# Redesigning a minibinder for an iron-sulfur cluster assembly protein

The target was an iron-sulfur cluster assembly protein from Cytophagales.

Target sequence: MFFNEIENPVRLTPEARTQIQDTFRANKIPDTYGLRVGIRGGGCGSSWLLGFDQPGQTDEVFEIDSIRIIIDKKHLLYVFGVEVGYENSEEERGFTIQKSDEKLSDHSVK

Starting binder: QRQLFLEFRVEEVDGDLRIYLGDGPAVVTRPAGSGFSFTQSNSDDKATIEVTADGKTRTFVYDKKTDELRPQ

In silico complex, binder last:
Amino acid sequence: MFFNEIENPVRLTPEARTQIQDTFRANKIPDTYGLRVGIRGGGCGSSWLLGFDQPGQTDEVFEIDSIRIIIDKKHLLYVFGVEVGYENSEEERGFTIQKSDEKLSDHSVK
Amino acid sequence: QRQLFLEFRVEEVDGDLRIYLGDGPAVVTRPAGSGFSFTQSNSDDKATIEVTADGKTRTFVYDKKTDELRPQ
């Protein structure tokens, strides 16, 4: 009998994972919280949403690299395949979200 | 396309919740014991930040070009 083959919908870079944990610890965020990943939009466009929140009735909860990730069910298709990163350079500092296209394969292309 | 999000830091002082965004000014709100939530979303030149505390949601807009944070 086979069951829920739910793939992890998002990836975390090592830098993001560490920074999420540090943020939870430094800000004393309760362990009932997680990192919310979603979209916000109206009209023609949407943008990615990142937050710290408690799971609600319409959310799916994932454990990814020991981080609780919260995604509203209606957002799952839109956020599937994104990567949460963390940038800490002289030019940029903060969490990042971008599409992570994991089409790595041994297919030869011309 | 890669989107960069503001870091935040939270302090609780005498029942007030202070939320610092990036290297910028603090947003101060008063919790009523219901906890808080914080989200941000991005467009090309602005970030929209929502903070919910005490059952009330406040919205702020950060202008990435001018480095200004304004309540909405």

Every structure and binding outcome here was predicted by computation, and none was measured in an assay.

## Step 1: Thr48Ile

With isoleucine in place of the binder's Thr48, the predicted interface became stronger. Neither side chain at this strand 6 position touched the target consistently, so the contacts did not explain the gain. The variant became the incumbent, the design to build on and beat.

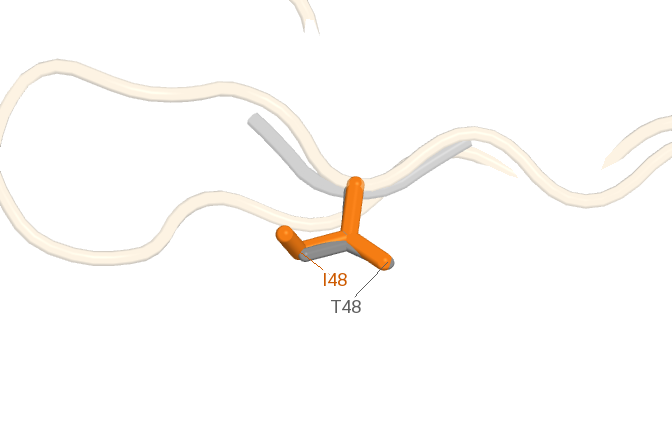
Isoleucine (orange) in place of the binder's Thr48 (gray), with no target residue (blue in other close-ups) near enough to draw. The close-ups each come from a single predicted structure, whose polar contacts are dashed; the text counts only contacts that most of the models share.

## Step 2: Glu7Pro, Phe38Ala, Gln40Val

Once it carried proline in place of Glu7, alanine in place of Phe38 and valine in place of Gln40, the binder was predicted to bind far more loosely. Loop position 7 lost its hydrogen bond to the target's Tyr86, and strand 2 lost contacts with the target's helical Thr23 and Asn27. Positions 38 and 40 kept their backbone hydrogen bonds. No single substitution could be blamed, and the incumbent stayed.

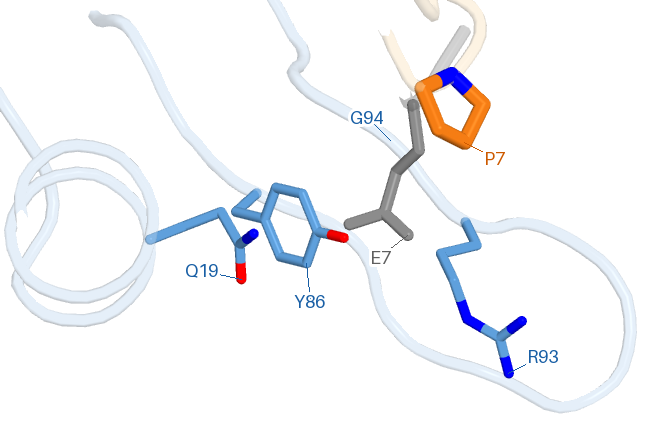
Proline in place of Glu7, with target residues Tyr86, Arg93 and Gly94.

## Step 3: Val10Pro

The variant with proline in place of Val10 was expected to bind about as tightly as the incumbent. On strand 2, proline kept the backbone hydrogen bond to the target's Asn27 and added contact with its Thr23 and Phe52. Losses elsewhere may have offset this: the binder's Phe8 left Thr23, and its Ser41 stopped hydrogen bonding to the target's Arg40. The incumbent remained.

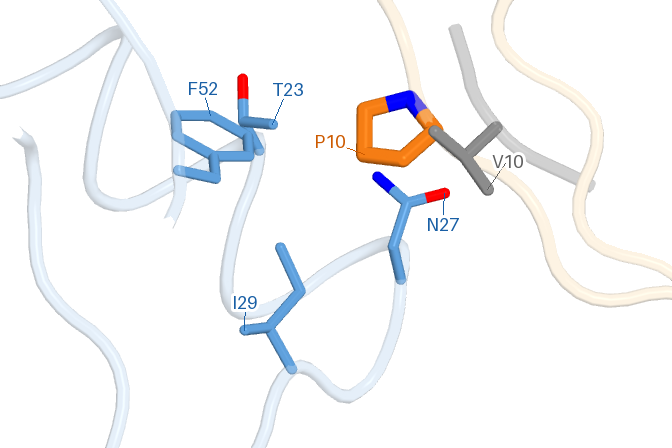
Proline in place of Val10, with target residues Thr23, Asn27, Ile29 and Phe52.

## Step 4: Phe5Ser, Glu7Tyr, Glu50Gly

In the model, serine in place of Phe5, tyrosine in place of Glu7 and glycine in place of Glu50 left the binder far worse at binding. The variant could not be placed reliably and was dropped. Phe5 had nestled among the target's Trp48, Leu49, Leu50, Phe95 and Ile97, a hydrophobic patch that a small, polar serine would probably fill poorly. However, the glutamates that had bonded to the target's Tyr86 and Arg40 went too.

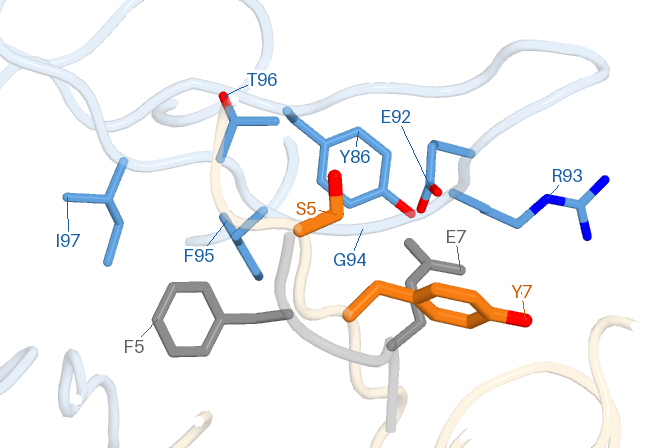
Serine in place of Phe5 and tyrosine in place of Glu7, with target residues Tyr86, Phe95 and Ile97.

## Step 5: Leu4Gly

With glycine in place of Leu4, the computed interface became weaker. The strand 1 leucine had rested against the target's Glu92 and Gly94, whereas glycine only grazed the surface. Glycine's flexibility may also have loosened the strand. The incumbent kept its leucine.

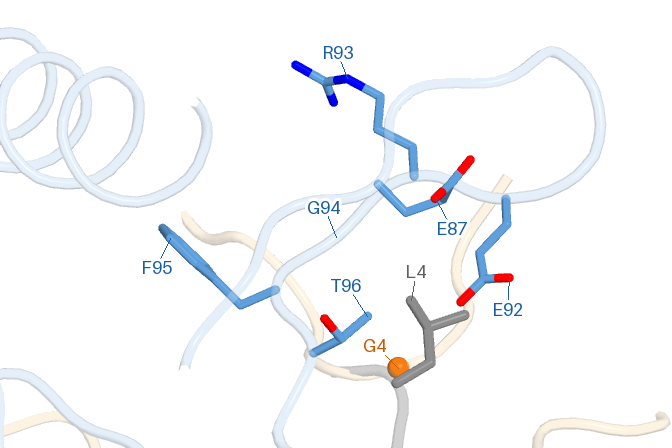
Glycine in place of Leu4, with target residues Glu92, Gly94 and Phe95.

## Step 6: Phe5Trp, Asn42Tyr

Given tryptophan in place of Phe5 and tyrosine in place of Asn42, the binder was predicted to hold the target far more loosely. No dependable arrangement of the complex emerged. Tryptophan may have been too bulky for phenylalanine's hydrophobic site, or tyrosine may have disturbed strand 5 where it had bonded to the target's Ser47. Neither was kept.

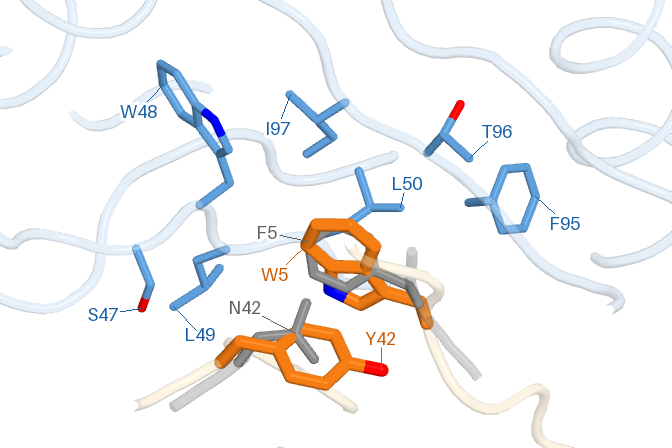
Tryptophan in place of Phe5 and tyrosine in place of Asn42, with target residues Ser47, Trp48 and Phe95.

## Step 7: Glu7Ala

The variant with alanine in place of Glu7 was expected to bind more weakly than the incumbent. Alanine made a backbone hydrogen bond with the target's Arg93 but no longer reached its Tyr86, and the binder's Phe8 slipped off the target's Thr23. In this background the new bond apparently did not cover those losses, and the variant was set aside.

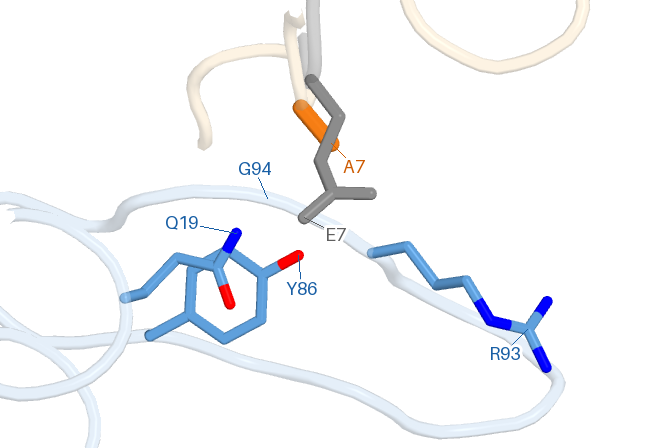
Alanine in place of Glu7, with target residues Tyr86 and Arg93.

## Step 8: Glu7Pro, Val10Pro, Phe38Ala

In the model, proline in place of Glu7, proline in place of Val10 and alanine in place of Phe38 left the binder better at binding. Pro7 lay against the target's Arg93 and Gly94, and Pro10 against its Ile29 and Phe52, while Ala38 kept the backbone bond to that phenylalanine. The binder's Phe36 gained packing with the target's Tyr33, and its Ser37 a hydrogen bond to the target's Asp53.

Each substitution had appeared earlier in a variant that brought no gain, which suggested that their value depended on the combination. All three entered the incumbent.

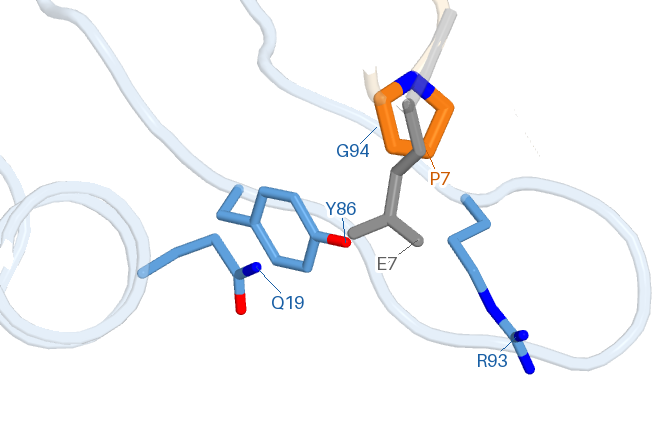
Proline in place of Glu7, with target residues Gln19, Tyr86, Arg93 and Gly94.

## Step 9: Phe8Ile, Ser41Ala

With isoleucine in place of Phe8 and alanine in place of Ser41, the predicted interface grew stronger. Ile8 still offered a nonpolar side chain to the target's Phe52, and Ala41 still touched its Arg40, though without serine's hydrogen bond. Strand 2 may have settled better against the target's helix, since the binder's Pro10 and Glu12 both gained backbone hydrogen bonds to Asn27 there. The pair was carried forward.

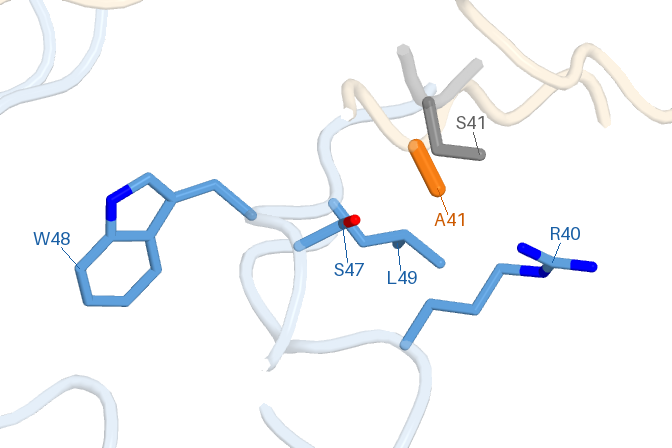
Alanine in place of Ser41, with target residues Arg40 and Leu49.

## Step 10: Arg2Asn, Thr39Ser, Ser43Thr

Once it had asparagine in place of Arg2, serine in place of Thr39 and threonine in place of Ser43, the binder was computed to bind far more loosely. On strand 1, neutral asparagine traded salt bridges with the target's Glu87 and Glu92 for a hydrogen bond to its Gln98. The smaller Ser39 lost the target's Gly51, and Thr43 found no lasting partner. The missing charge was a plausible cause, though not isolated here. The incumbent stood.

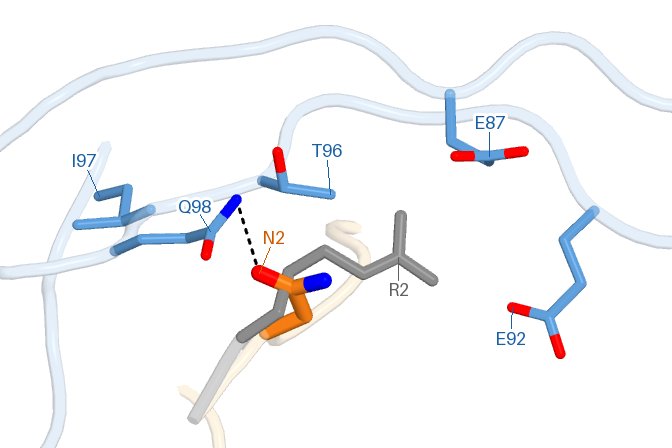
Asparagine in place of Arg2, with target residues Glu87, Glu92 and Gln98.

## Step 11: Arg2Ala

The variant with alanine in place of Arg2 was expected to bind far more weakly than the incumbent. Alanine merely brushed the target's Thr96, Ile97 and Gln98, and the salt bridges vanished. This lone substitution suggested that the target's glutamates needed a long, positively charged partner. Arginine stayed.

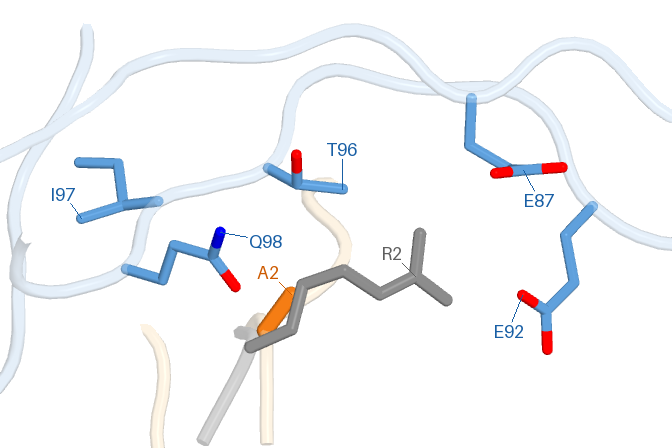
Alanine in place of Arg2, with target residues Glu87, Glu92 and Thr96.

## Step 12: Leu4Lys, Ile8Phe, Pro10Val

As modelled, lysine in place of Leu4, phenylalanine in place of Ile8 and valine in place of Pro10 made the binder much worse at binding. Lys4 formed a salt bridge with the target's Glu92. But with strand 2 back at its starting sequence, position 10 lost the target's Thr23, Ile29 and Phe52, and the binder's Glu11 and Glu12 left the target's Asn27. Those losses may have outweighed the new charge pair, and the variant was dropped.

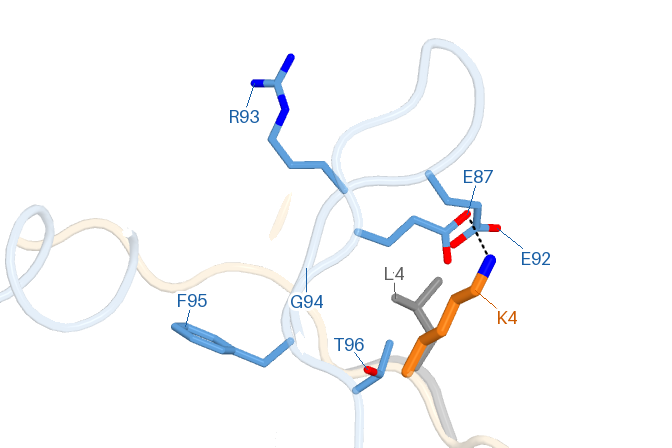
Lysine in place of Leu4, with target residues Glu92 and Thr96.

## Step 13: Gly35Pro, Gln40Val, Asp67Asn

With proline in place of Gly35, valine in place of Gln40 and asparagine in place of Asp67, the modelled interface became stronger. Pro35 only skimmed the target's Tyr33 and Gln54, Val40 kept the backbone bond to its Leu50, and Asn67, on strand 8, had no regular contact. The binder's Phe5 and Ala41 gained packing against the target's Thr96 and Leu49, respectively. Proline stiffens loops and valine suits strands, so a steadier binder was one possible explanation. This variant became the incumbent.

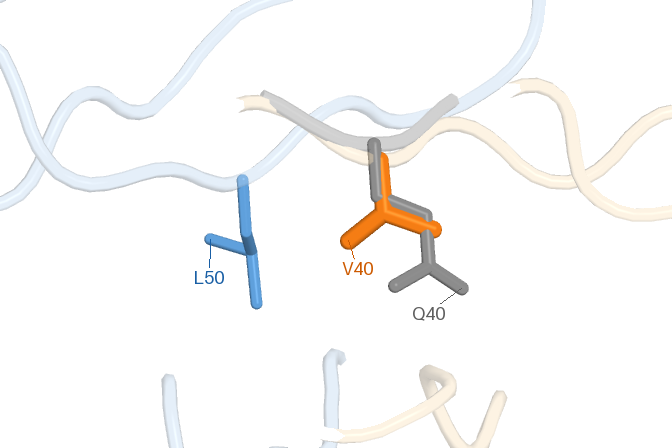
Valine in place of the binder's Gln40, with the target's Leu50.

## Step 14: Arg2His

Once histidine stood in place of Arg2, the binder was predicted to bind far more loosely. Histidine still lay against the target's Thr96 but bridged to neither Glu87 nor Glu92. It is shorter than arginine and mostly uncharged at neutral pH, which again pointed to charge and reach. The incumbent was unchanged.

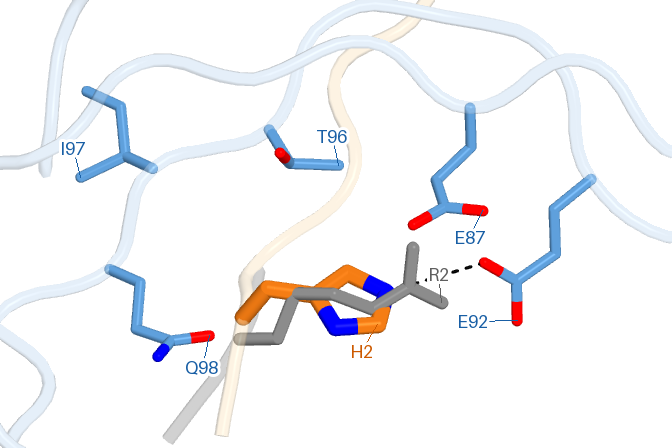
Histidine in place of Arg2, with target residues Glu87, Glu92 and Thr96.

## Step 15: Gln3His, Ile8Asn, Pro10Asn

The variant with histidine in place of Gln3 and asparagine in place of both Ile8 and Pro10 was expected to bind far more weakly than the incumbent. Its position on the target was uncertain. Ile8 and Pro10 had covered the target's Phe52, a job probably ill suited to polar asparagines, although replacing Gln3 beside the target's Trp48 and Ile97 could also have mattered. None was retained.

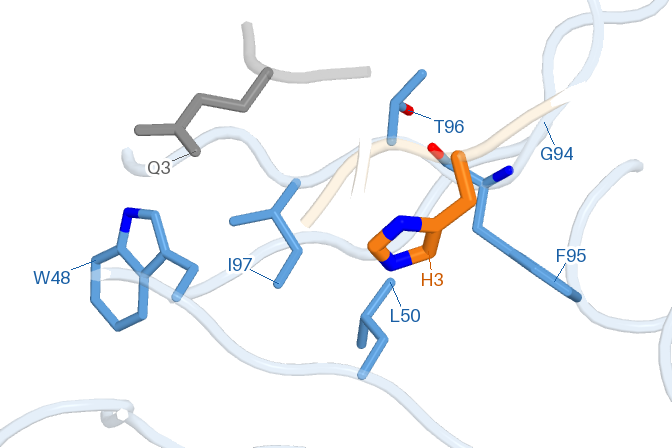
Histidine in place of Gln3, with the variant overlaid on the earlier design's pose near target residues Trp48 and Ile97.

## Step 16: Val40Ile, Ala41Thr, Asn42Leu

In the model, isoleucine in place of Val40, threonine in place of Ala41 and leucine in place of Asn42 left the binder far worse at binding. Strand 5 kept its backbone bonds and added one to the target's Trp48. However, position 41 lost the target's Leu49, and the binder's Glu12 came away from the target's Asn27. The added bulk may have shifted the binder, and the incumbent stayed.

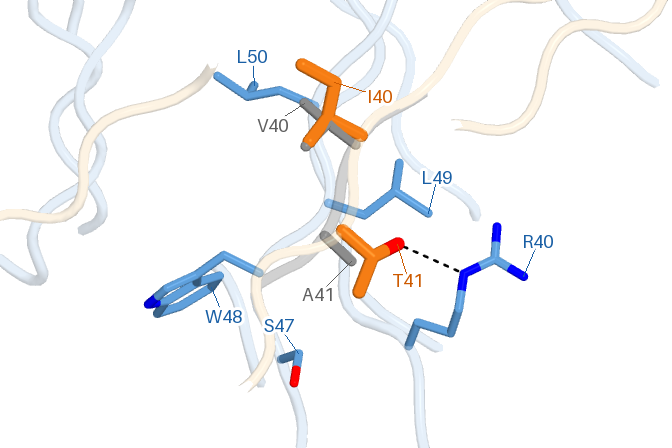
Threonine in place of Ala41 and isoleucine in place of Val40, with target residues Arg40, Ser47, Leu49 and Leu50.

## Step 17: Leu4Ile, Pro7Asp, Asn42Leu

With isoleucine in place of Leu4, aspartate in place of Pro7 and leucine in place of Asn42, the predicted interface became far weaker. Ile4 touched more of the target, Asp7 bonded to the target's Tyr86 and Arg93, and Leu42 to its Trp48. Yet the binder's Arg2 lost its salt bridge with the target's Glu92, and its Glu12 again left the helix. The new contacts may have come at the cost of more useful ones. The variant was discarded.

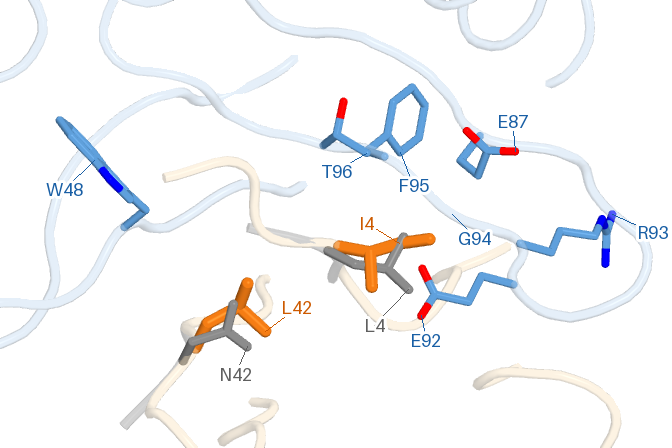
Isoleucine in place of Leu4 and leucine in place of Asn42, with target residues Trp48, Glu87 and Glu92.

## Step 18: Ile8Glu, Ala41Ser

Carrying glutamate in place of Ile8 and serine in place of Ala41, the binder was computed to bind far more loosely. No trustworthy placement was found. Earlier incumbents had tolerated Ser41, so the likelier cause was a charge where isoleucine had met the target's hydrophobic Phe52. The incumbent held.

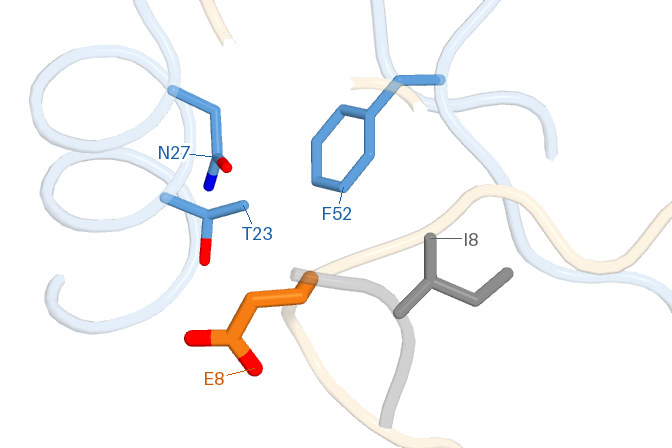
Glutamate in place of Ile8, with target residues Thr23, Asn27 and Phe52.

## The resulting design

The best design was the incumbent from step 13, predicted to bind far better than the starting binder and with a confidently modelled interface. Its new residues were Pro7, Ile8, Pro10, Pro35, Ala38, Val40, Ala41, Ile48 and Asn67.

Final binder: QRQLFLPIRPEEVDGDLRIYLGDGPAVVTRPAGSPFSATVANSDDKAIIEVTADGKTRTFVYDKKTNELRPQ

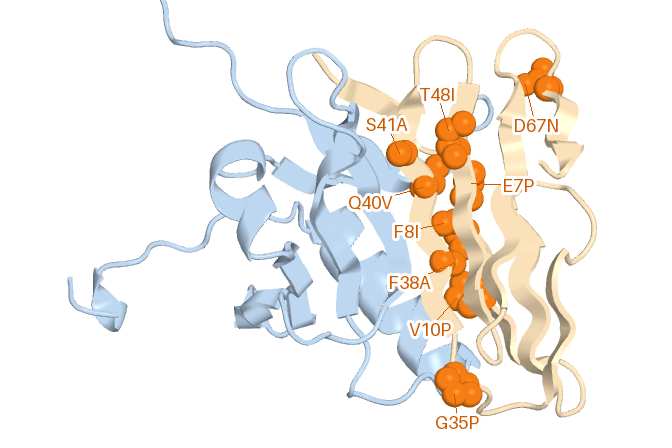
The final complex, with the target pale blue, the binder pale orange and side chains that differ from the start as orange spheres.

## What this target wants from a binder

On the binder's strand 1, the predictions favored arginine at position 2, long and charged enough to bridge the target's Glu87 and Glu92. They also favored leucine over glycine at position 4. Phe5 filled the target's hydrophobic patch around Trp48, Leu50, Phe95 and Ile97, and both variants that replaced it fared badly, though each carried other changes.

On strand 2, they favored nonpolar Ile8 and Pro10 over the target's Phe52, with the binder's Glu12 reaching the target's Asn27 and Lys28. Strand 5 paired through its backbone with the target's Leu50 and Phe52, and did well with compact Ala38, Val40 and Ala41, each adopted as part of a group.

The predictions argued against removing the charge at binder position 2, putting polar side chains at 8 and 10, or adding bulk across 40 to 42. New hydrogen bonds and salt bridges did not rescue variants that loosened the existing hold on the target's glutamates or its helix.